Substitutions in a minibinder against a flavodoxin-like domain

The starting design was a helical minibinder of 67 residues, modelled against a flavodoxin-like domain-containing protein from Pseudomonadota. All structures and binding effects described here were computed, not measured.

Target: MKLAILVGTMTGTAQLCAQEIELALDGDGVQVETLMMDKLHPSVFARRERVYLICTSTYGQGDVPDNAKAFYQALCSERPGLGGVRYGVFGLGDRTYVETFNFGGKRFDDILSELGAERIGERYTHDASSGTLPEELAVEWARKWLEKVRERLSQPA

Starting design: QSKEKERKKRILKRFSKYYKKKAKKKGNEEMEEKIEKKFEGYMKKVESGDVTLEEMIKFFEKLLEEI

The binder sat on the target through its first and third helices. On helix 1, R7 lay against target L133 and paired with E135, R10 paired with target E136, and I11 touched target L16 and E135. Further along, R14 formed a salt bridge with target E20 and reached L23, while F15 covered target L16, Q19 and E20. Binder Y18 and K22 met target E22. From helix 3, L53 and I57 closed in on target L16. Each step was compared with the parent, meaning the best design up to that point. Substitutions always refer to the binder.

Step 1. L53→F enlarged a helix 3 leucine that rested on target L16. The variant's predicted affinity decreased. The phenylalanine found no lasting contact, and binder R14 lost target L23. The ring probably could not fit where the leucine had.

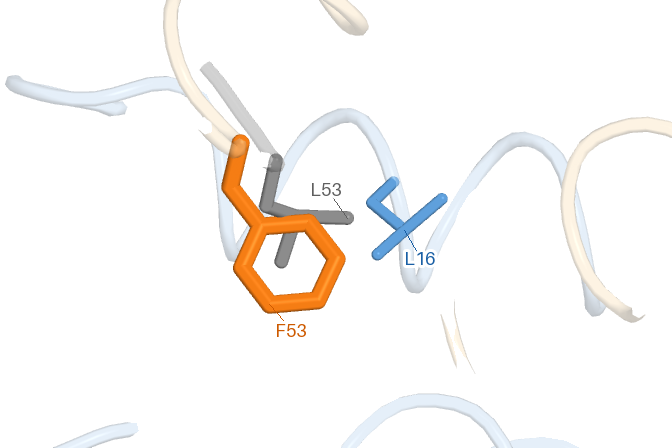
L53→F beside target L16, with the old side chain gray, the new one orange and target residues blue. The close-ups each come from a single predicted structure, whose polar contacts are dashed; the text goes by what most predictions agree on, which may be fewer bonds.

Step 2. Y19→I + L53→E replaced a helix 1 tyrosine that grazed target Q19, along with the same leucine. The computed result was a large loss relative to the parent. Neither new residue held on to the target, the binder shifted, and I11, R14 and F15 each gave up part of their footing. A carboxylate is a poor partner for target L16, though the loss could not be assigned to either substitution.

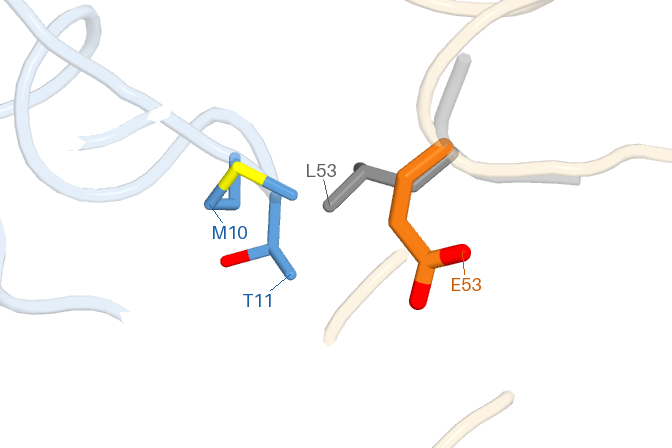
L53→E with target M10 and T11, the old binder laid onto the new pose.

Step 3. R7→V removed the arginine that lay along target L133 and paired with E135. Modelled binding seemed weaker than for the parent. Valine made no stable contact, the pose moved, and binder R10 lost its salt bridge to target E136. Although R14 picked up target E135, this end of helix 1 apparently needed the reach and charge of R7.

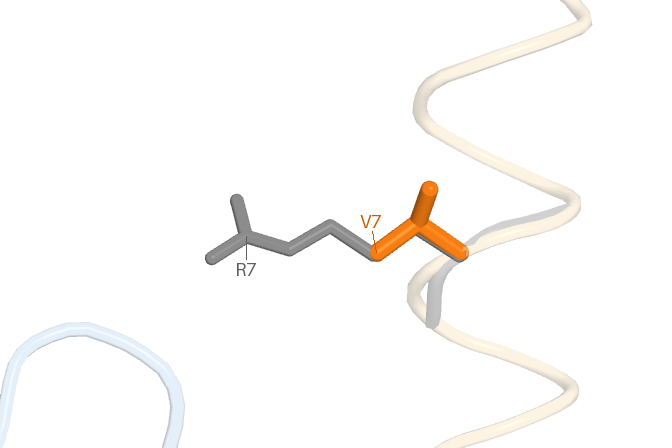
R7→V, the old binder laid onto the new pose, with no target residue close enough to draw.

Step 4. R14→Q + K25→E + F60→Y + L64→V changed both contacting helices. R14 had paired with target E20, K25 had skimmed target D26, and F60 and L64 had been at the edge of target Q19. The set was predicted to be strongly unfavorable for binding. Q14 hydrogen-bonded to the backbone of target L16 but could not replace the salt bridge, and E25 put negative charge near target E22 and D26. Y60 and V64 made no persistent contact. The charge changes were plausible causes on such an acidic surface, but neither was isolated.

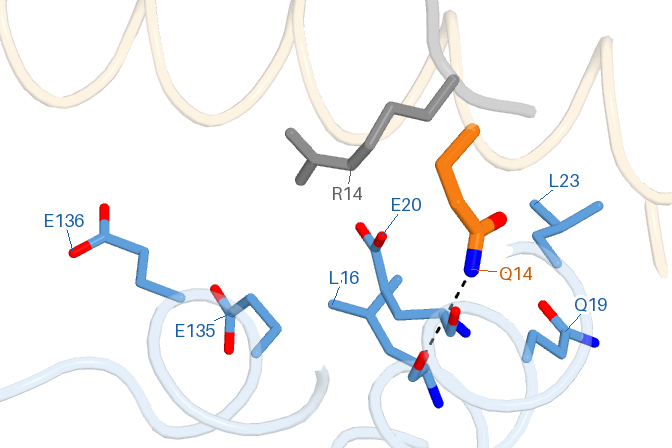
R14→Q among target L16, Q19, E20, L23, E135 and E136.

Step 5. F15→Q put an amide in place of the helix 1 ring that covered target L16, Q19 and E20. Predicted affinity increased greatly. The glutamine still lay against target L16 and now hydrogen-bonded to target Q19 and E20. Binder K17 reached target L23 and binder Y19 bonded to target Q19, while L53 left target L16 and Y18 left target L23. The likely explanation was that glutamine satisfied polar groups that the ring had only covered. This variant became the parent.

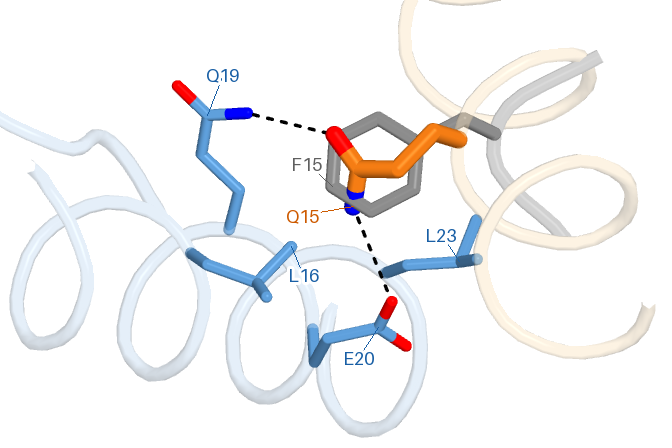
F15→Q with target L16, Q19, E20 and L23.

Step 6. E61→M + L64→F altered helix 3 residues that had only brushed the target, E61 at G12 and Q15, and L64 at Q15 and Q19. The calculation gave a gain over the parent. M61 settled against target G12, and F64 spread across target Q15 and strand residues T34 and M36. Binder I57 and F60 gained contact with target L16, though binder Q15 lost its bond to target Q19. Broader nonpolar burial probably accounted for the gain, which belonged to the pair. Both substitutions were carried forward.

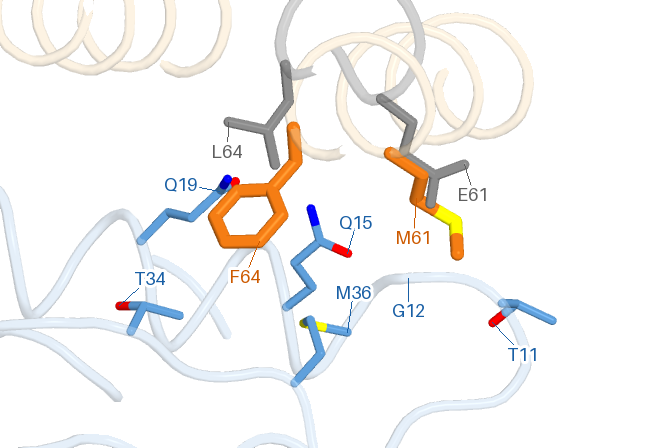
L64→F and E61→M with target T11, G12, Q15, Q19, T34 and M36.

Step 7. E4→M + I57→L changed a helix 1 glutamate with no regular target contact and the isoleucine lying on target G12 and L16. Predicted binding seemed level with the parent. M4 stayed clear of the target, and L57 kept the same partners, as might be expected of a side chain of equal size and similar character. The parent was retained.

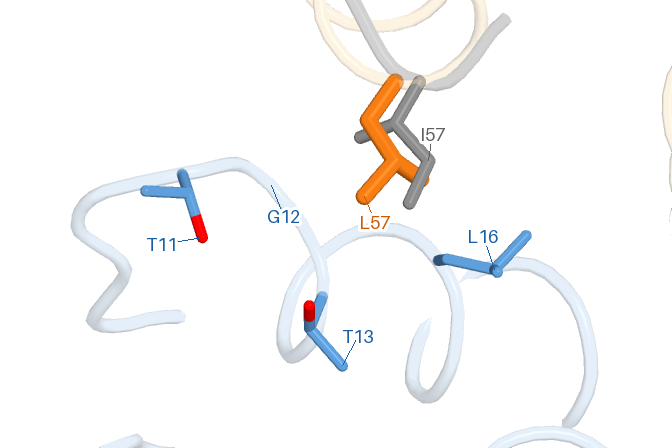
I57→L with target T11, G12, T13 and L16.

Step 8. R10→S + R14→M + K25→R + F64→Y touched the salt bridges to target E136, E20 and D26, respectively, and the ring on target Q15, T34 and M36. The combination was computed to be highly unfavorable. S10 lost contact, and M14 lay against target E20 and L23 with no charge to offer. R25 kept its salt bridge, while Y64 held only target M36. Removing positive charge from the acidic face probably mattered, but the reduced helix 3 contact may also have contributed.

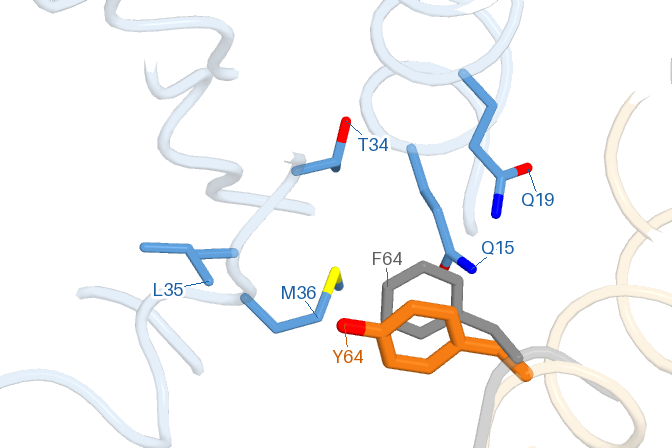
F64→Y with target Q15, Q19, T34, L35 and M36.

Step 9. Y18→L + Y19→L + K22→F + M61→V replaced the tyrosines hydrogen-bonded to target E22 and Q19, the lysine paired with target E22, and the methionine on target G12. Predicted affinity fell sharply. The binder moved, with L18 on target E20, L19 and F22 on target L23, and V61 only just reaching target Q19. Binder K21 left target D26 and came near the like-charged target R143. Stripping out these polar partners may have let helix 1 slip out of register.

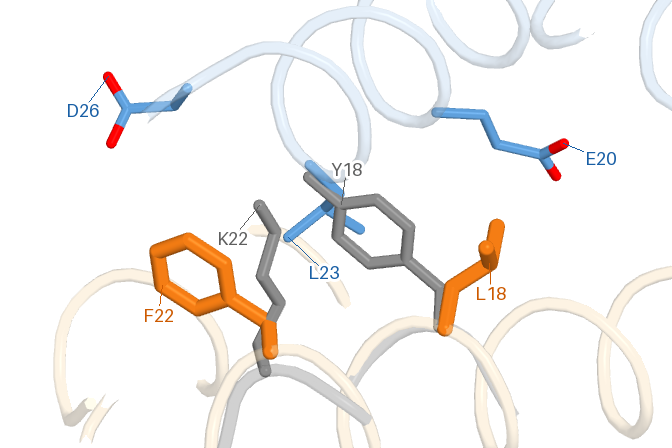
Y18→L and K22→F with target E20, L23 and D26, the old binder laid onto the new pose.

Step 10. Y18→F removed the hydroxyl from a ring that lay on target Q19 and E22 and hydrogen-bonded to the latter. The computed result was parity with the parent. F18 kept both neighbors without the hydrogen bond, which suggested that the hydroxyl added little. The substitution was not adopted at this step.

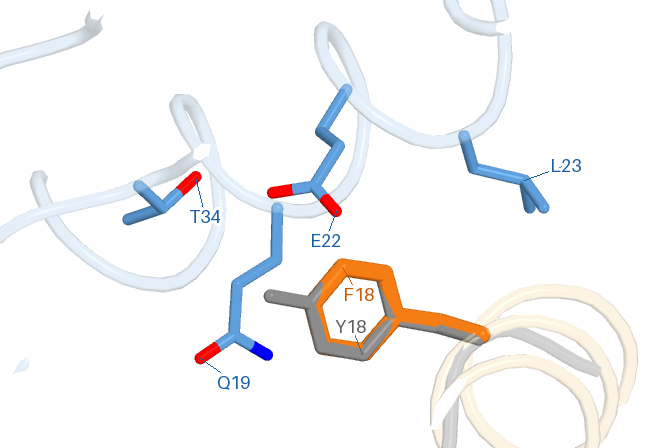
Y18→F with target Q19, E22, L23 and T34.

Step 11. R10→A + R14→F replaced the arginines paired with target E136 and E20. Modelled binding seemed far weaker than for the parent. A10 no longer engaged the target, and F14 lay over target Q19 and E20, while binder Q15 exchanged its bond to target E20 for one to Q19. As in step 8, nonpolar contact at position 14 appeared unable to make up for the lost salt bridges.

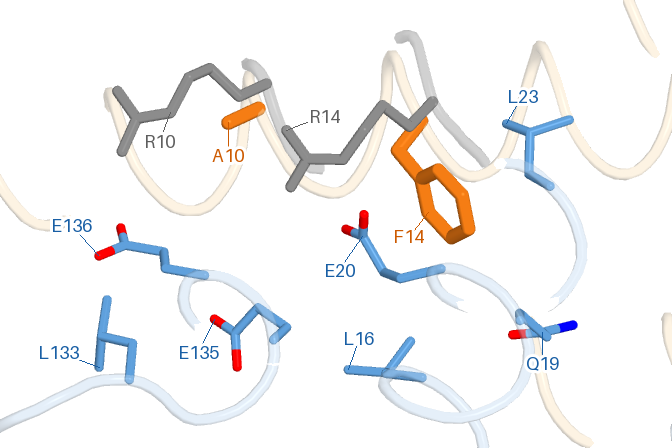
R14→F and R10→A with target L16, Q19, E20, L23, L133, E135 and E136.

Step 12. K45→L changed a helix 2 lysine that had no settled contact with the target. It was predicted to be unfavorable for binding. The leucine was also out of contact, although binder Q15 switched from target E20 to Q19 and F60 left target L16. The contacts did not clearly explain the loss. Reduced positive charge or an effect on the binder's fold was possible.

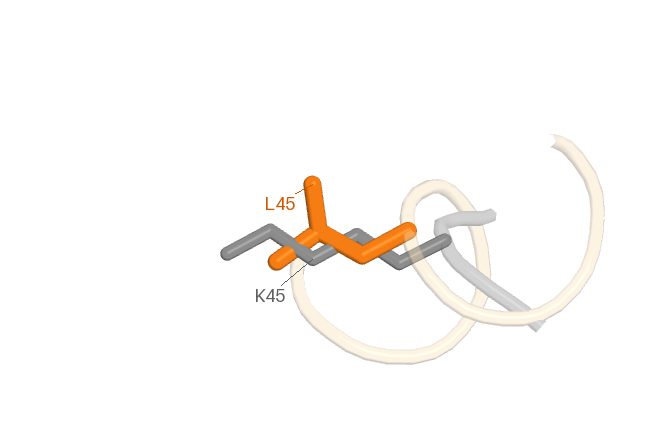
K45→L, with no target residue near enough to draw.

Step 13. R10→V + F64→Y revisited the salt bridge to target E136 and the ring on target Q15, T34 and M36. Predicted affinity decreased. V10 lost contact, and Y64 again kept only target M36, perhaps because its hydroxyl prevented the ring from seating fully. Either change could have been responsible. The loss was smaller than in step 8, consistent with a benefit from keeping R14.

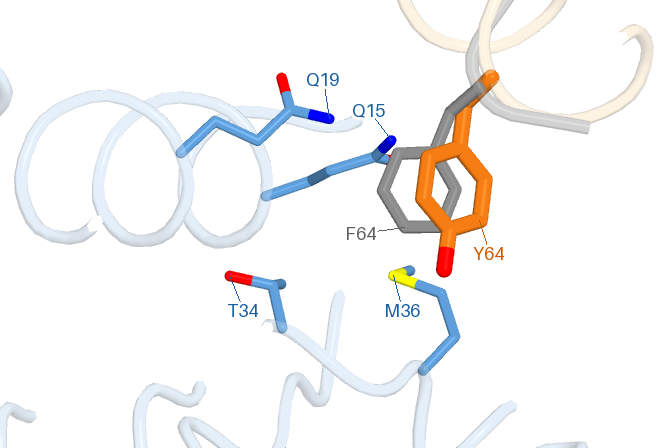
F64→Y with target Q15, Q19, T34 and M36.

Step 14. R7→P replaced the arginine on target L133 and E135. The model showed a large loss relative to the parent. Proline merely grazed target L133 and formed no salt bridge, and binder F64 withdrew from target Q15 and T34. Like valine, it lacked arginine's length and charge, and its missing backbone NH may also have disturbed helix 1.

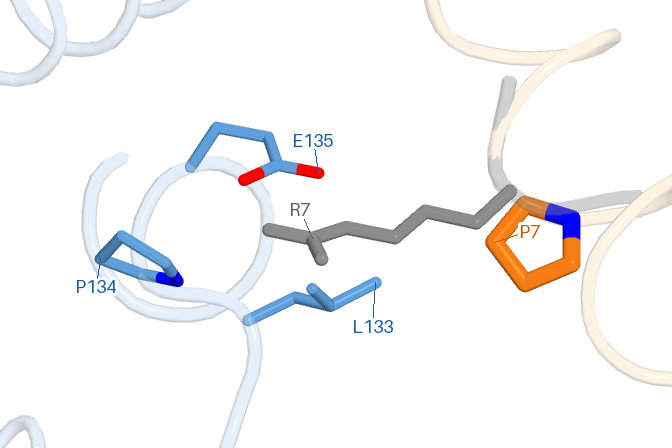
R7→P with target L133, P134 and E135.

Step 15. Y18→E + I57→V changed the ring on target Q19 and E22 and shortened the side chain on target G12 and L16. Predicted binding seemed much weaker than for the parent. The pose shifted, leaving E18 against target L23 and V57 against target Q15 and L16. Binder R14 and K17 both lost target L23. Repulsion from target E22 was a reasonable suspect, but the smaller valine could have shared the blame.

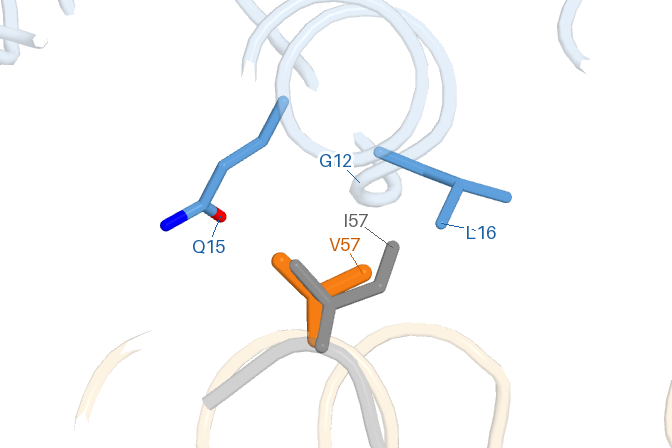
I57→V with target G12, Q15 and L16, the old binder laid onto the new pose.

Step 16. K25→R exchanged the helix 1 lysine paired with target D26 for another basic residue. It was neutral for computed binding. Arginine made the same salt bridge, so either positive side chain appeared to serve. The parent stayed in place.

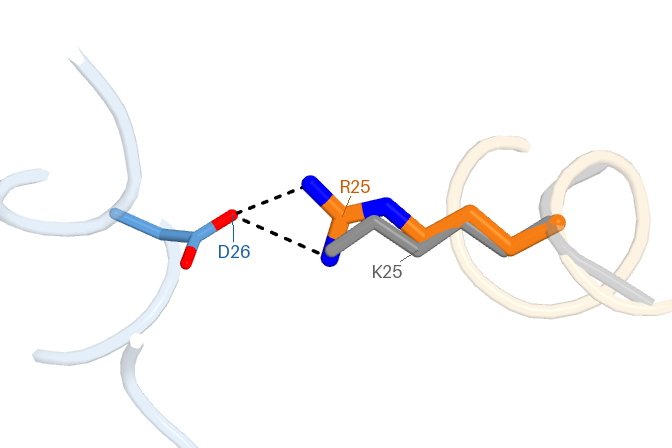
K25→R beside target D26.

Step 17. I57→L, now on its own, replaced the isoleucine on target G12 and L16. Predicted affinity was maintained, and the parent was kept. Leucine held the same partners, in agreement with step 7. Binder Q15 and F60 changed contacts just as in step 12, so those rearrangements alone were unlikely to explain that earlier loss.

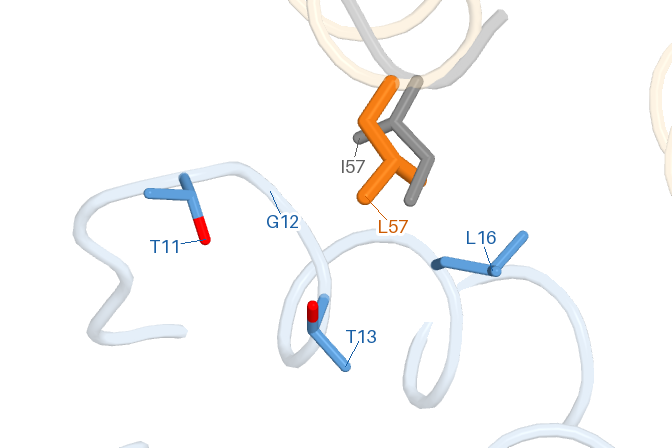
I57→L with target T11, G12, T13 and L16.

Step 18. Y18→F + Y19→F + K25→R + I57→L combined changes at the tyrosines bonded to target E22 and Q19, the lysine on target D26, and the isoleucine on target G12 and L16. The prediction was a gain over the parent. F18, R25 and L57 kept their neighbors, while F19 only brushed target Q19. Binder Q15 now bonded to target Q19 as well as E20, and F64 moved from target Q15 to Q19. Y19→F was the only substitution not already found neutral alone, so the gain may have come from it or from the combination. All four were carried forward.

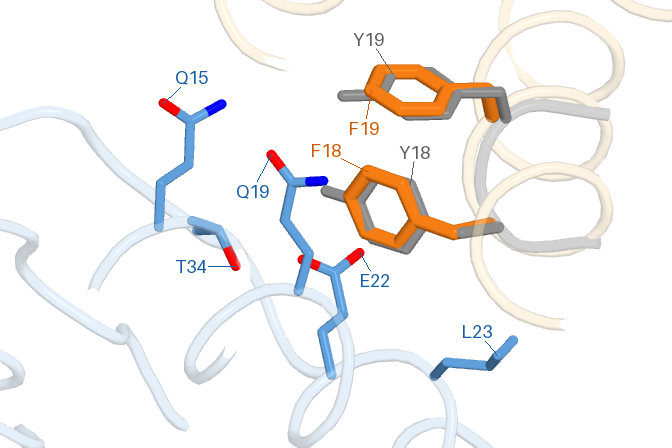
Y18→F and Y19→F with target Q15, Q19, E22, L23 and T34.

Step 19. I11→Y + L57→F put rings in place of the aliphatic residues flanking target L16, which also touched target E135 and G12, respectively. Modelled binding seemed far weaker than for the parent. Y11 kept target L16 but lost E135, and F57 left target L16 for loop residues T9, T11 and G12. Binder R7 lost both target L133 and E135. The rings were probably too bulky for this part of the interface, though their effects were not separated.

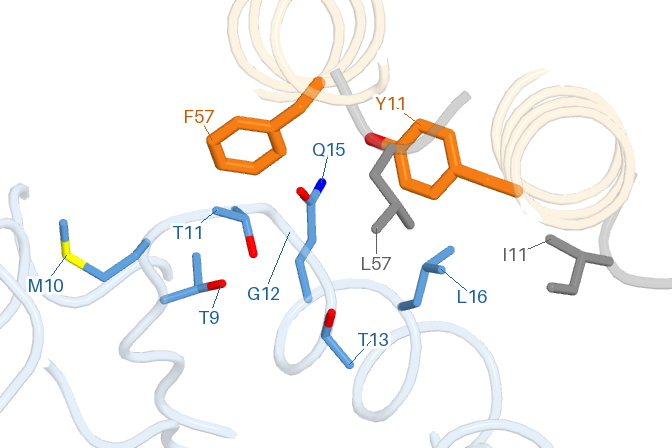
L57→F and I11→Y with target T9, M10, T11, G12, T13, Q15 and L16.

The best design overall was that of step 18, carrying F15→Q + Y18→F + Y19→F + K25→R + I57→L + E61→M + L64→F. It was predicted to bind far better than the starting design, and its interface was modelled with confidence.

Final design: QSKEKERKKRILKRQSKFFKKKAKRKGNEEMEEKIEKKFEGYMKKVESGDVTLEEMLKFFMKLFEEI

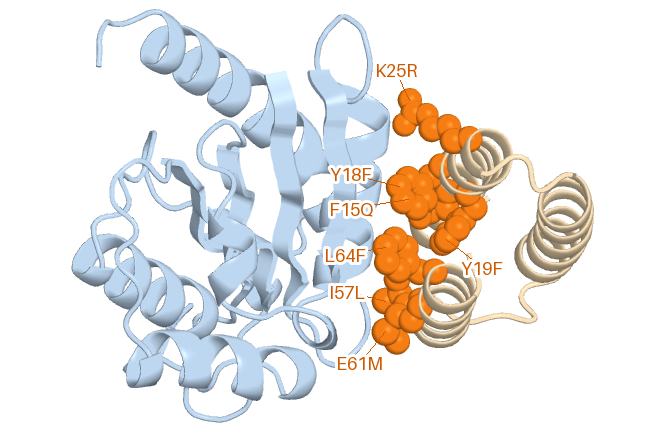
The final complex, with the target pale blue, the binder pale orange and the side chains that differ from the start as orange spheres.

The predictions favored a binder that met this target's acidic residues with long, positive side chains on helix 1. R7 paired with target E135, R10 with E136, R14 with E20, K22 with E22, and K21 and R25 with D26. Of these, R7 had direct support from single substitutions, while the case for R10 and R14 rested on combined changes. Position 25 accepted lysine or arginine. At position 15, glutamine bonding to target Q19 and E20 was strongly preferred to phenylalanine, and position 18 accepted tyrosine or phenylalanine.

Around target G12 and L16, the models favored medium-sized aliphatic residues, with isoleucine at binder position 11 and isoleucine or leucine at 57. Helix 3 did better with M61 against the target's T11–G12 loop together with F64 on target T34 and M36. The predictions argued against losing the helix 1 arginines, putting proline at position 7, placing acidic residues near target E22 and D26, and crowding target L16 with new rings at 11, 53 or 57. Variants with tyrosine at 64 also fared worse, though it was never tried alone. Binder E65 remained close to the like-charged target D38, a possible repulsion that was left untested.